User: Arginine recurs all over this site on a type II toxin-antitoxin RelE/ParE family toxin from the TACK group.

Target: MPEHYRRRILELLLTLRENPVPAEYYDVRKLRGYTDIYRVRIGDIRVIYEILWKEREVDVLLVEWRRRAYR

Starting nanobody, numbered sequentially like the target: QVQLQESGGGLVQAGGSLRLSCAASGGVSSLKGMAWFRQAPGKAREFAAGIAIGDGSTDYEDSVKGRFTISRDNAKNTMYLQMNSLKPEDTAVYYCAAPRILLDDGLRDERDYDYWGKGTQVTVSS

Folding the sequences together gives this model.
Amino acid sequence: MPEHYRRRILELLLTLRENPVPAEYYDVRKLRGYTDIYRVRIGDIRVIYEILWKEREVDVLLVEWRRRAYR
Amino acid sequence: QVQLQESGGGLVQAGGSLRLSCAASGGVSSLKGMAWFRQAPGKAREFAAGIAIGDGSTDYEDSVKGRFTISRDNAKNTMYLQMNSLKPEDTAVYYCAAPRILLDDGLRDERDYDYWGKGTQVTVSS
Repeated sequence: MPEHYRRRILELLLTLRENPVPAEYYDVRKLRGYTDIYRVRIGDIRVIYEILWKEREVDVLLVEWRRRAYR
Repeated sequence: QVQLQESGGGLVQAGGSLRLSCAASGGVSSLKGMAWFRQAPGKAREFAAGIAIGDGSTDYEDSVKGRFTISRDNAKNTMYLQMNSLKPEDTAVYYCAAPRILLDDGLRDERDYDYWGKGTQVTVSS
């Protein structure tokens, strides 16, 4: 994973502490069938996270890098 | 890894009907939705119809609504697109697609689809 993506993920995580659905600055969508699970897209990276409202936490469930393949 | 294979394309006169099939194989138990996209010559690929596997809800592009019907046979892991009242402007390569994750409001955006078939040609003559 390129270093600039790691920095952008860190910036996202810091943002999520203050605003767990930061739709103004990020491409954030809710997963169907779940109450508090979201996907944020950062370039070729998808980050899946859950908002734990009672704990006032955000739990990162998955980070996927969708590399551009030859297709 | 999920593999998608389209079939049922061909040449048909305007006003006619075709039924497309998309057979899914591989890790199909994880599929949450499926869709058809189409690409006419010289145009960008566009959403045609989609179906959410969990609740069976469907969505259609306005230009095909009322003429196309998407359905799925869960036992065969096969999605169908019944295309009625076909018009020359329906001529396109039709692609079957499936996402790894399904968004609450997201059947239409091709960037949310991870698995794609090779496409099947539909040609509607006037």

How do they meet?

Model: Mainly through the binder's CDR3, with CDR2 reaching target Arg32. Every structure and outcome here is computed, and none is measured.

User: Is this binder mutant harmful or helpful: threonine in place of Asp55, alanine of Ser57, phenylalanine of Leu103 and tyrosine of Asp114?

Model: Harmful, as predicted, with no reliable pose. Losing salt bridges to target Arg32, Arg46 and Arg66 may contribute. The start remains the incumbent, the design each mutant builds on.

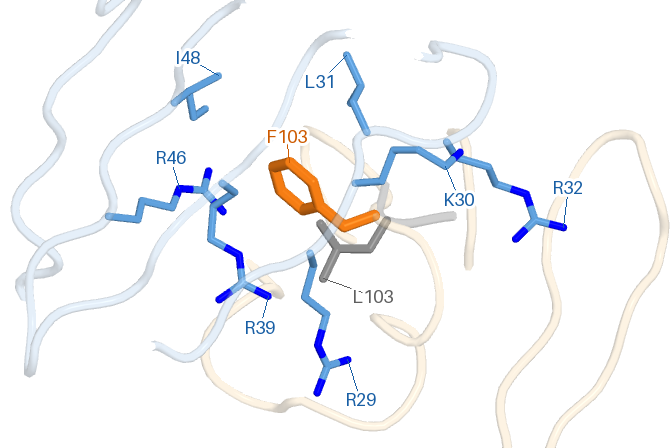
Phenylalanine (new, orange) in place of Leu103 (old, gray), with target Arg29 and Arg39 (blue). Throughout, dashed lines are the polar contacts of just the one model drawn; the text follows the consensus of the predictions, so the two can differ.

User: Does glutamate in place of both Asp104 and Asp105 make a stronger binder?

Model: Yes, predicted stronger, and it becomes the incumbent. Salt bridges to target Lys30 and Arg29 persist, while position 104 trades a backbone hydrogen bond to target Arg32 for packing. Longer acids may reach these flexible partners more comfortably.

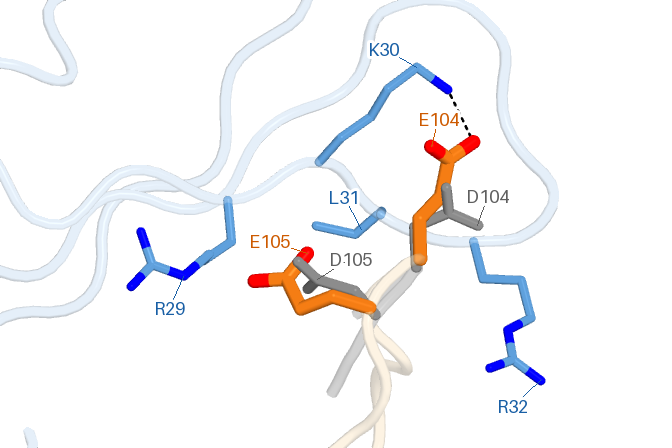
Glutamates in place of Asp104 and Asp105, with target Arg29, Lys30 and Arg32.

User: Give a verdict on alanine in place of Gly106 and proline of Asp112: tighter, looser or the same?

Model: Much looser in the prediction, and the placement is uncertain. Proline cannot keep Asp112's salt bridges to target Arg39 and Arg41, and either change could constrain the loop.

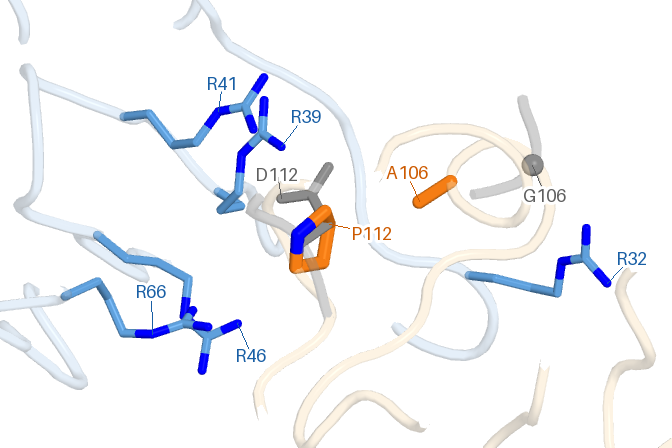
Binder Pro112 and Ala106 overlaid on the earlier pose, with target Arg39 and Arg41.

User: Is arginine in place of Glu104, leucine of Glu110, tryptophan of Asp112 and tyrosine of Asp114 an upgrade?

Model: No, a large predicted downgrade, without a dependable pose. Four acids disappear, three of which pair with target lysine or arginines, so charge mismatch is plausible.

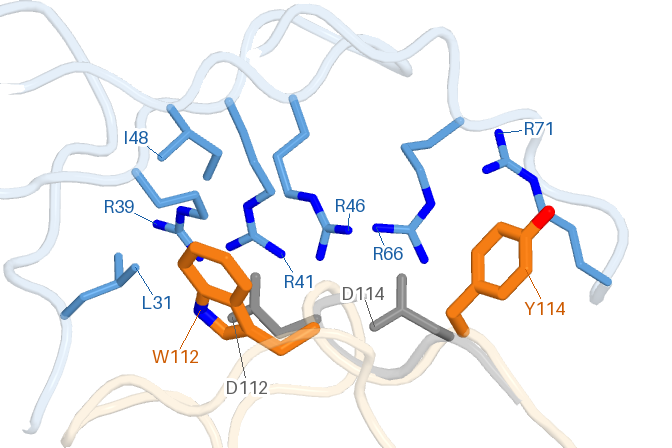
Binder Trp112 and Tyr114 overlaid on the earlier pose, with target Arg39, Arg41 and Arg46.

User: With tryptophan in place of Ser57, alanine of Pro99, glutamine of Leu102 and glutamate of Tyr113, how does binding compare?

Model: It is predicted to bind better, and all four changes join the incumbent. Trp57 lies against target Arg32, replacing serine's hydrogen bond, and binder Ile101 gains packing against target Arg46. Glu113 may suit the positive surroundings, but no change is isolated.

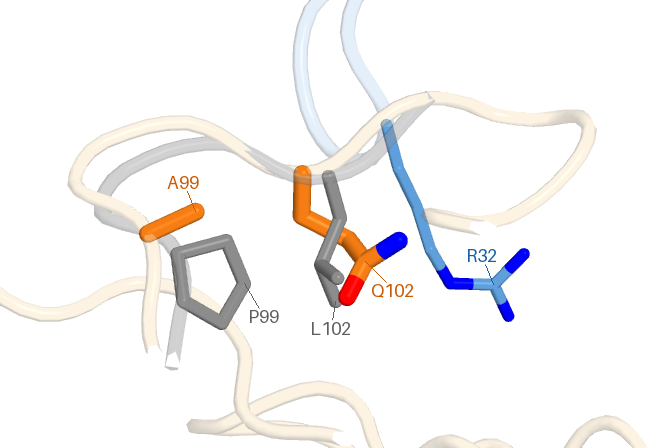
Binder Gln102 and Ala99, with target Arg32.

User: Is tryptophan in place of Leu103, with glutamine in place of Glu113, harmful or helpful?

Model: Very harmful, by prediction. Tryptophan touches more target residues, but binder Glu105 loses its salt bridge to target Arg29, and binder Ile101 loses packing. The bulky ring may disturb its neighbours, and an acid goes too.

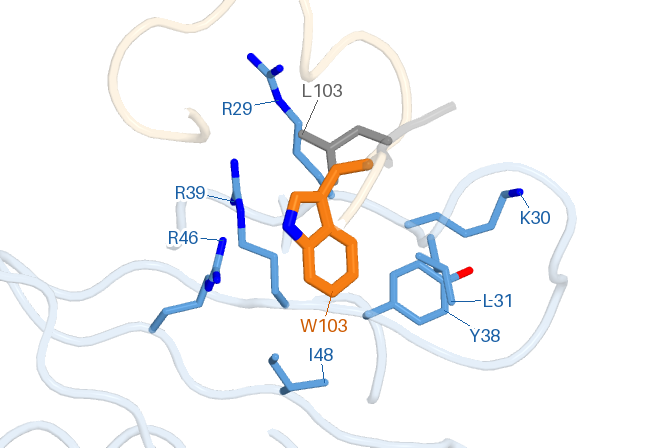
Tryptophan in place of Leu103, with target Arg29, Tyr38 and Arg39.

User: Does leucine in place of Gln102, with phenylalanine in place of Glu113, bind more strongly?

Model: No, it is predicted weaker. Both positions keep their contacts with target Arg32 and Arg66, so contacts don't explain it. Losing negative charge might.

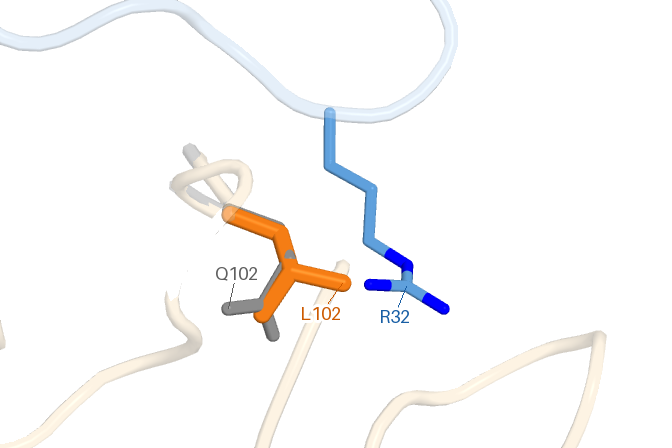
Leucine in place of Gln102, with target Arg32.

User: Tighter, looser or the same with isoleucine in place of binder Lys32, tyrosine of Ile101, glutamate of Leu103 and glutamine of Asp109?

Model: Far looser, as modelled, with no trustworthy pose. Two aliphatic packing residues are replaced and Asp109's salt bridge to target Arg41 is forfeited; any of these could matter.

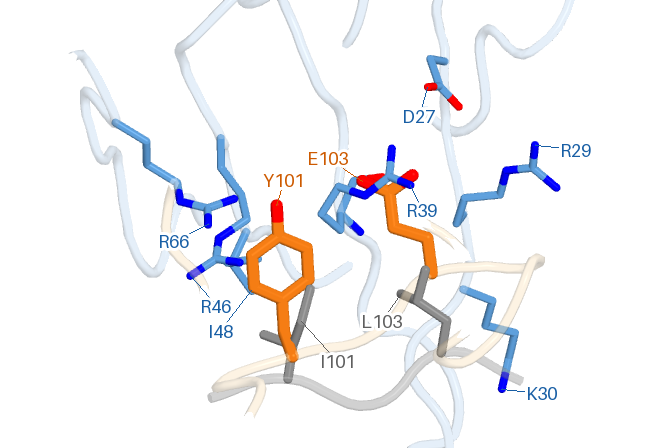
Binder Glu103 and Tyr101 overlaid on the earlier pose, with target Arg29, Arg39 and Arg46.

User: Is serine in place of Trp57, leucine of Gln102, aspartate of Glu105 and tyrosine of Glu113 an upgrade?

Model: No, a steep predicted downgrade. These reversions give up Trp57's packing against target Arg32 and Glu105's against target Arg29. Polar contacts to both remain, suggesting that packing, or Glu113's charge, adds something.

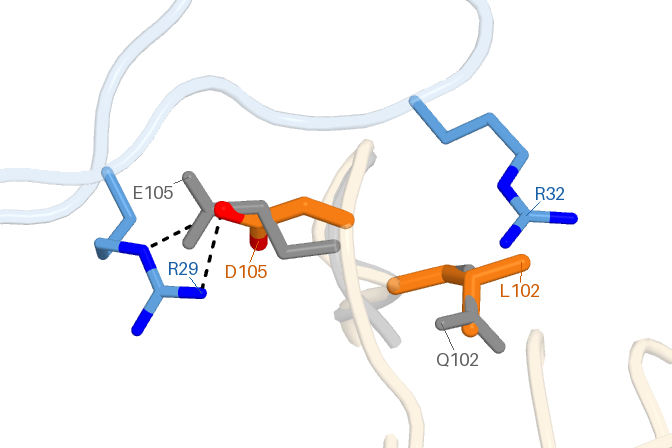
Binder Leu102 and Asp105, with target Arg29 and Arg32.

User: How does threonine in place of Ala52, aspartate of Leu103, glutamate of Asp112 and asparagine of Asp114 compare with the incumbent?

Model: Predicted binding is much worse, and the pose is unresolved. Aspartate lacks leucine's hydrophobic surface, and asparagine cannot salt-bridge target Arg46 and Arg66. Net charge is unchanged, so placement seems to matter.

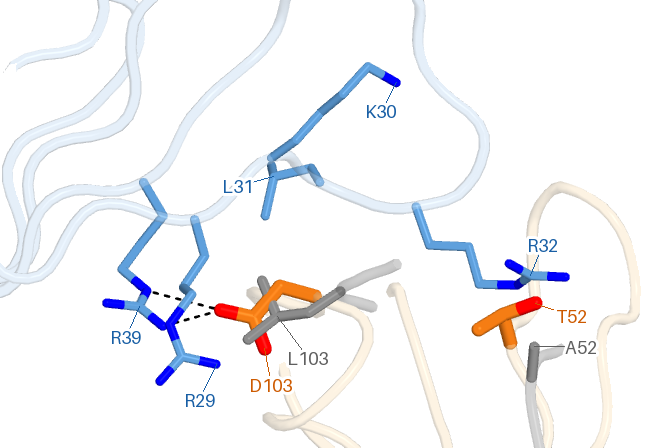
Binder Asp103 and Thr52, with target Arg29, Arg32 and Arg39.

User: Harmful or helpful: tryptophan in place of Ile101 and tyrosine of Asp114?

Model: Very harmful in the prediction. Trp101 gains a hydrogen bond to target Glu64, but Tyr114 finds no lasting partner. Losing Asp114's salt bridges may outweigh the gain.

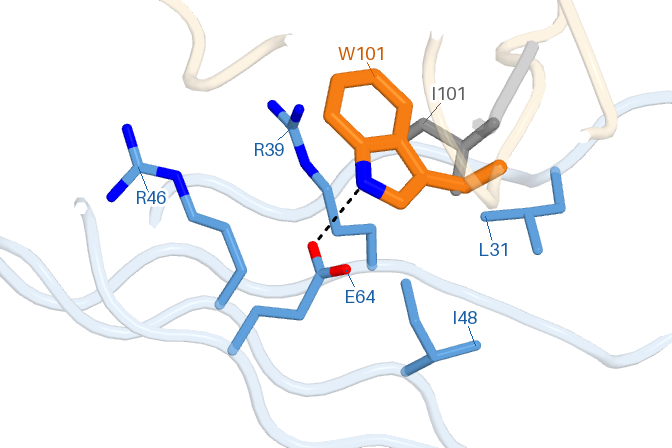
Tryptophan in place of Ile101, with target Leu31, Ile48 and Glu64.

User: Does glutamine in place of Arg111, with tyrosine in place of Asp114, strengthen binding?

Model: No, it is predicted far weaker, with no convincing pose. Removing Arg111 should ease repulsion from target Arg41, but risks its packing there, and Asp114's charge goes again.

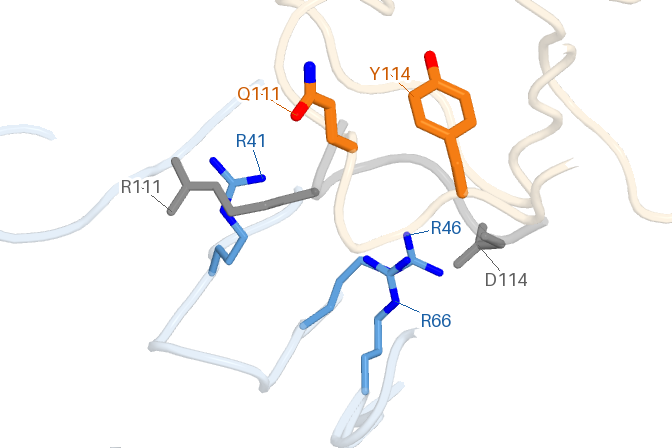
Binder Gln111 and Tyr114 overlaid on the earlier pose, with target Arg41, Arg46 and Arg66.

User: Your verdict on isoleucine in place of Leu103, valine of Glu104, and arginine of both Glu105 and Asp112?

Model: Much looser, as computed, and not reliably placed. Arginines replace the acids paired with target Arg29, Arg39 and Arg41, probably turning attraction into repulsion.

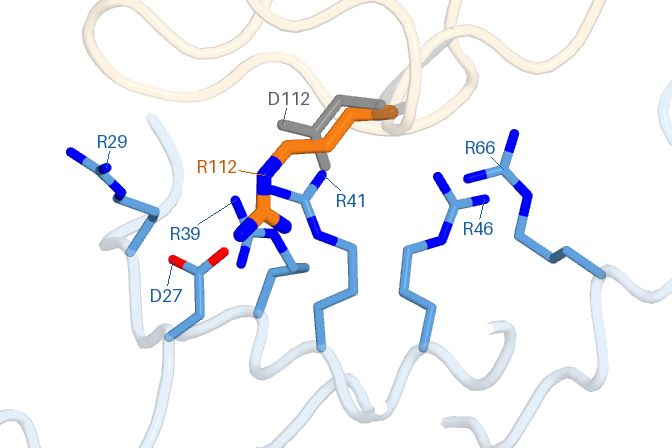
Binder Arg112 overlaid on the earlier pose, with target Arg39 and Arg41.

User: Is tyrosine in place of Glu104, with arginine in place of Glu113, an upgrade?

Model: No, a large predicted downgrade. Backbone hydrogen bonds survive, but the salt bridge to target Lys30 disappears and positive charge arrives near target Arg66. Both could hurt.

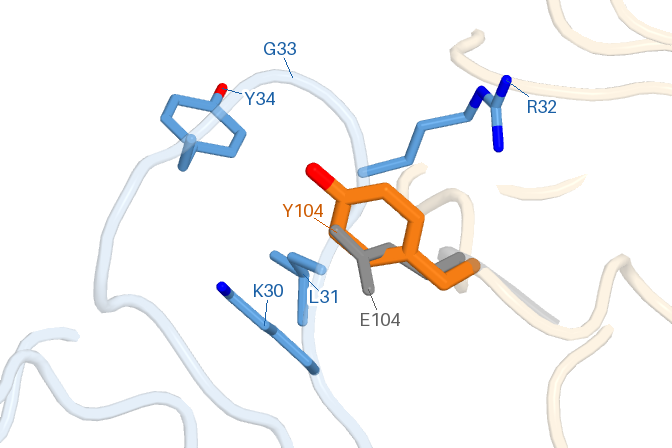
Tyrosine in place of Glu104, with target Lys30 and Arg32.

User: Following glutamine in place of Asp55 and histidine of Arg100, how does binding compare?

Model: It is predicted to bind worse. Salt bridges to target Arg32 and Glu64 vanish, and new backbone hydrogen bonds elsewhere apparently fail to compensate.

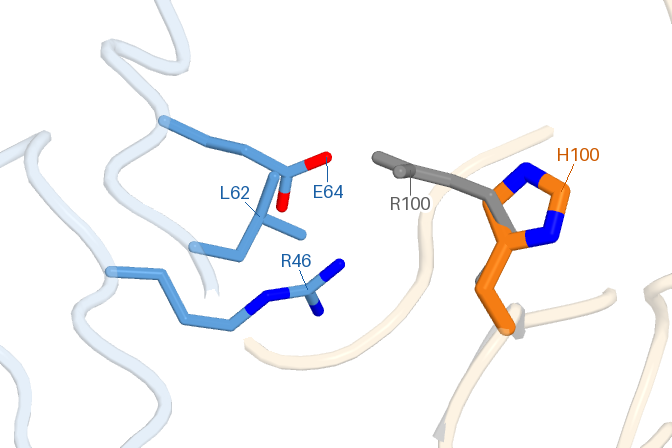
Histidine in place of Arg100, with target Arg46 and Glu64.

User: Is tryptophan in place of Glu104, with tyrosine in place of Arg111, harmful or helpful?

Model: Very harmful, as modelled. The binder shifts, Tyr111 loses steady contact, and the salt bridge to target Lys30 goes. Binder Glu110 picks up target Arg39 and Arg41, but binder Asp109 and Asp112 lose pairings there.

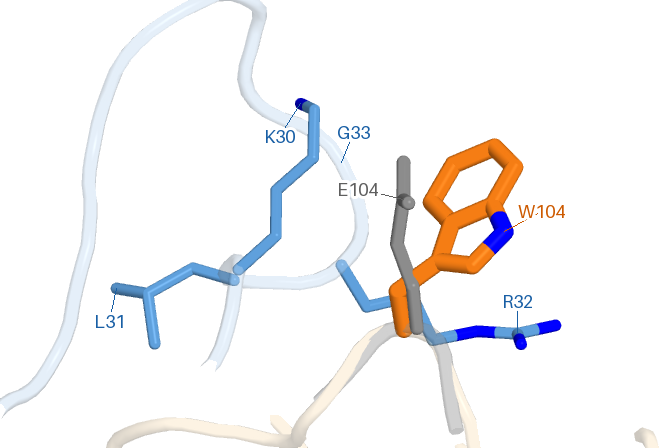
Tryptophan in place of Glu104, with target Lys30 and Arg32.

User: Does asparagine in place of Arg100, with lysine in place of Ile101, give a stronger binder?

Model: No, predicted much weaker, without a credible pose. Asparagine cannot salt-bridge target Glu64, and lysine probably fits poorly where isoleucine rests against target Leu31, Arg39 and Arg46.

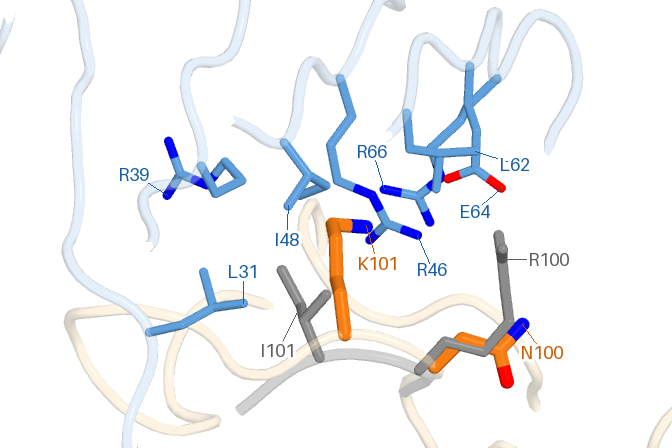
Binder Lys101 and Asn100 overlaid on the earlier pose, with target Arg39, Arg46 and Glu64.

User: Which design is best overall?

Model: The one carrying Trp57, Ala99, Gln102, Glu104, Glu105 and Glu113. It is predicted to bind far better than the start, with moderate confidence in its interface.

Sequence: QVQLQESGGGLVQAGGSLRLSCAASGGVSSLKGMAWFRQAPGKAREFAAGIAIGDGWTDYEDSVKGRFTISRDNAKNTMYLQMNSLKPEDTAVYYCAAARIQLEEGLRDERDEDYWGKGTQVTVSS

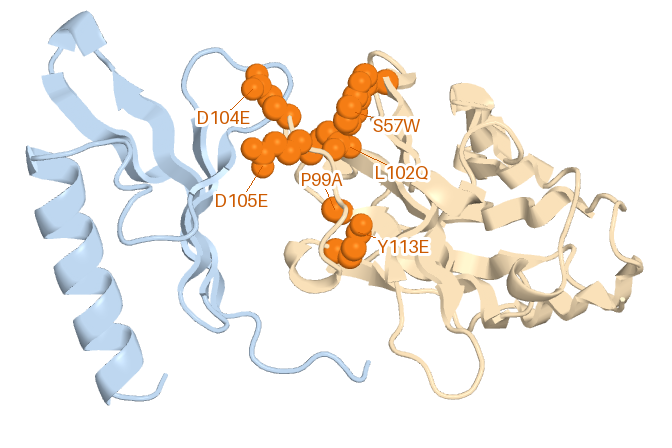
The final complex, target pale blue and binder pale orange, with changed side chains as orange spheres.

User: What does this target want from a binder?

Model: The predictions favor well-placed acids: binder Asp55 against target Arg32, Glu104 against Lys30, Glu105 against Arg29, Asp112 against Arg39 and Arg41, and Asp114 against Arg46 and Arg66. They also favor keeping the binder's aliphatic Ile101 and Leu103, its Arg100 and Arg111, and its backbone pairing at 102 and 104, and possibly an aromatic at 57 and an acid at 113.

They disfavor removing paired acids, adding positive charge, and putting bulky or charged side chains at 101 or 103. Because every mutant combines changes, each single-position preference remains an inference.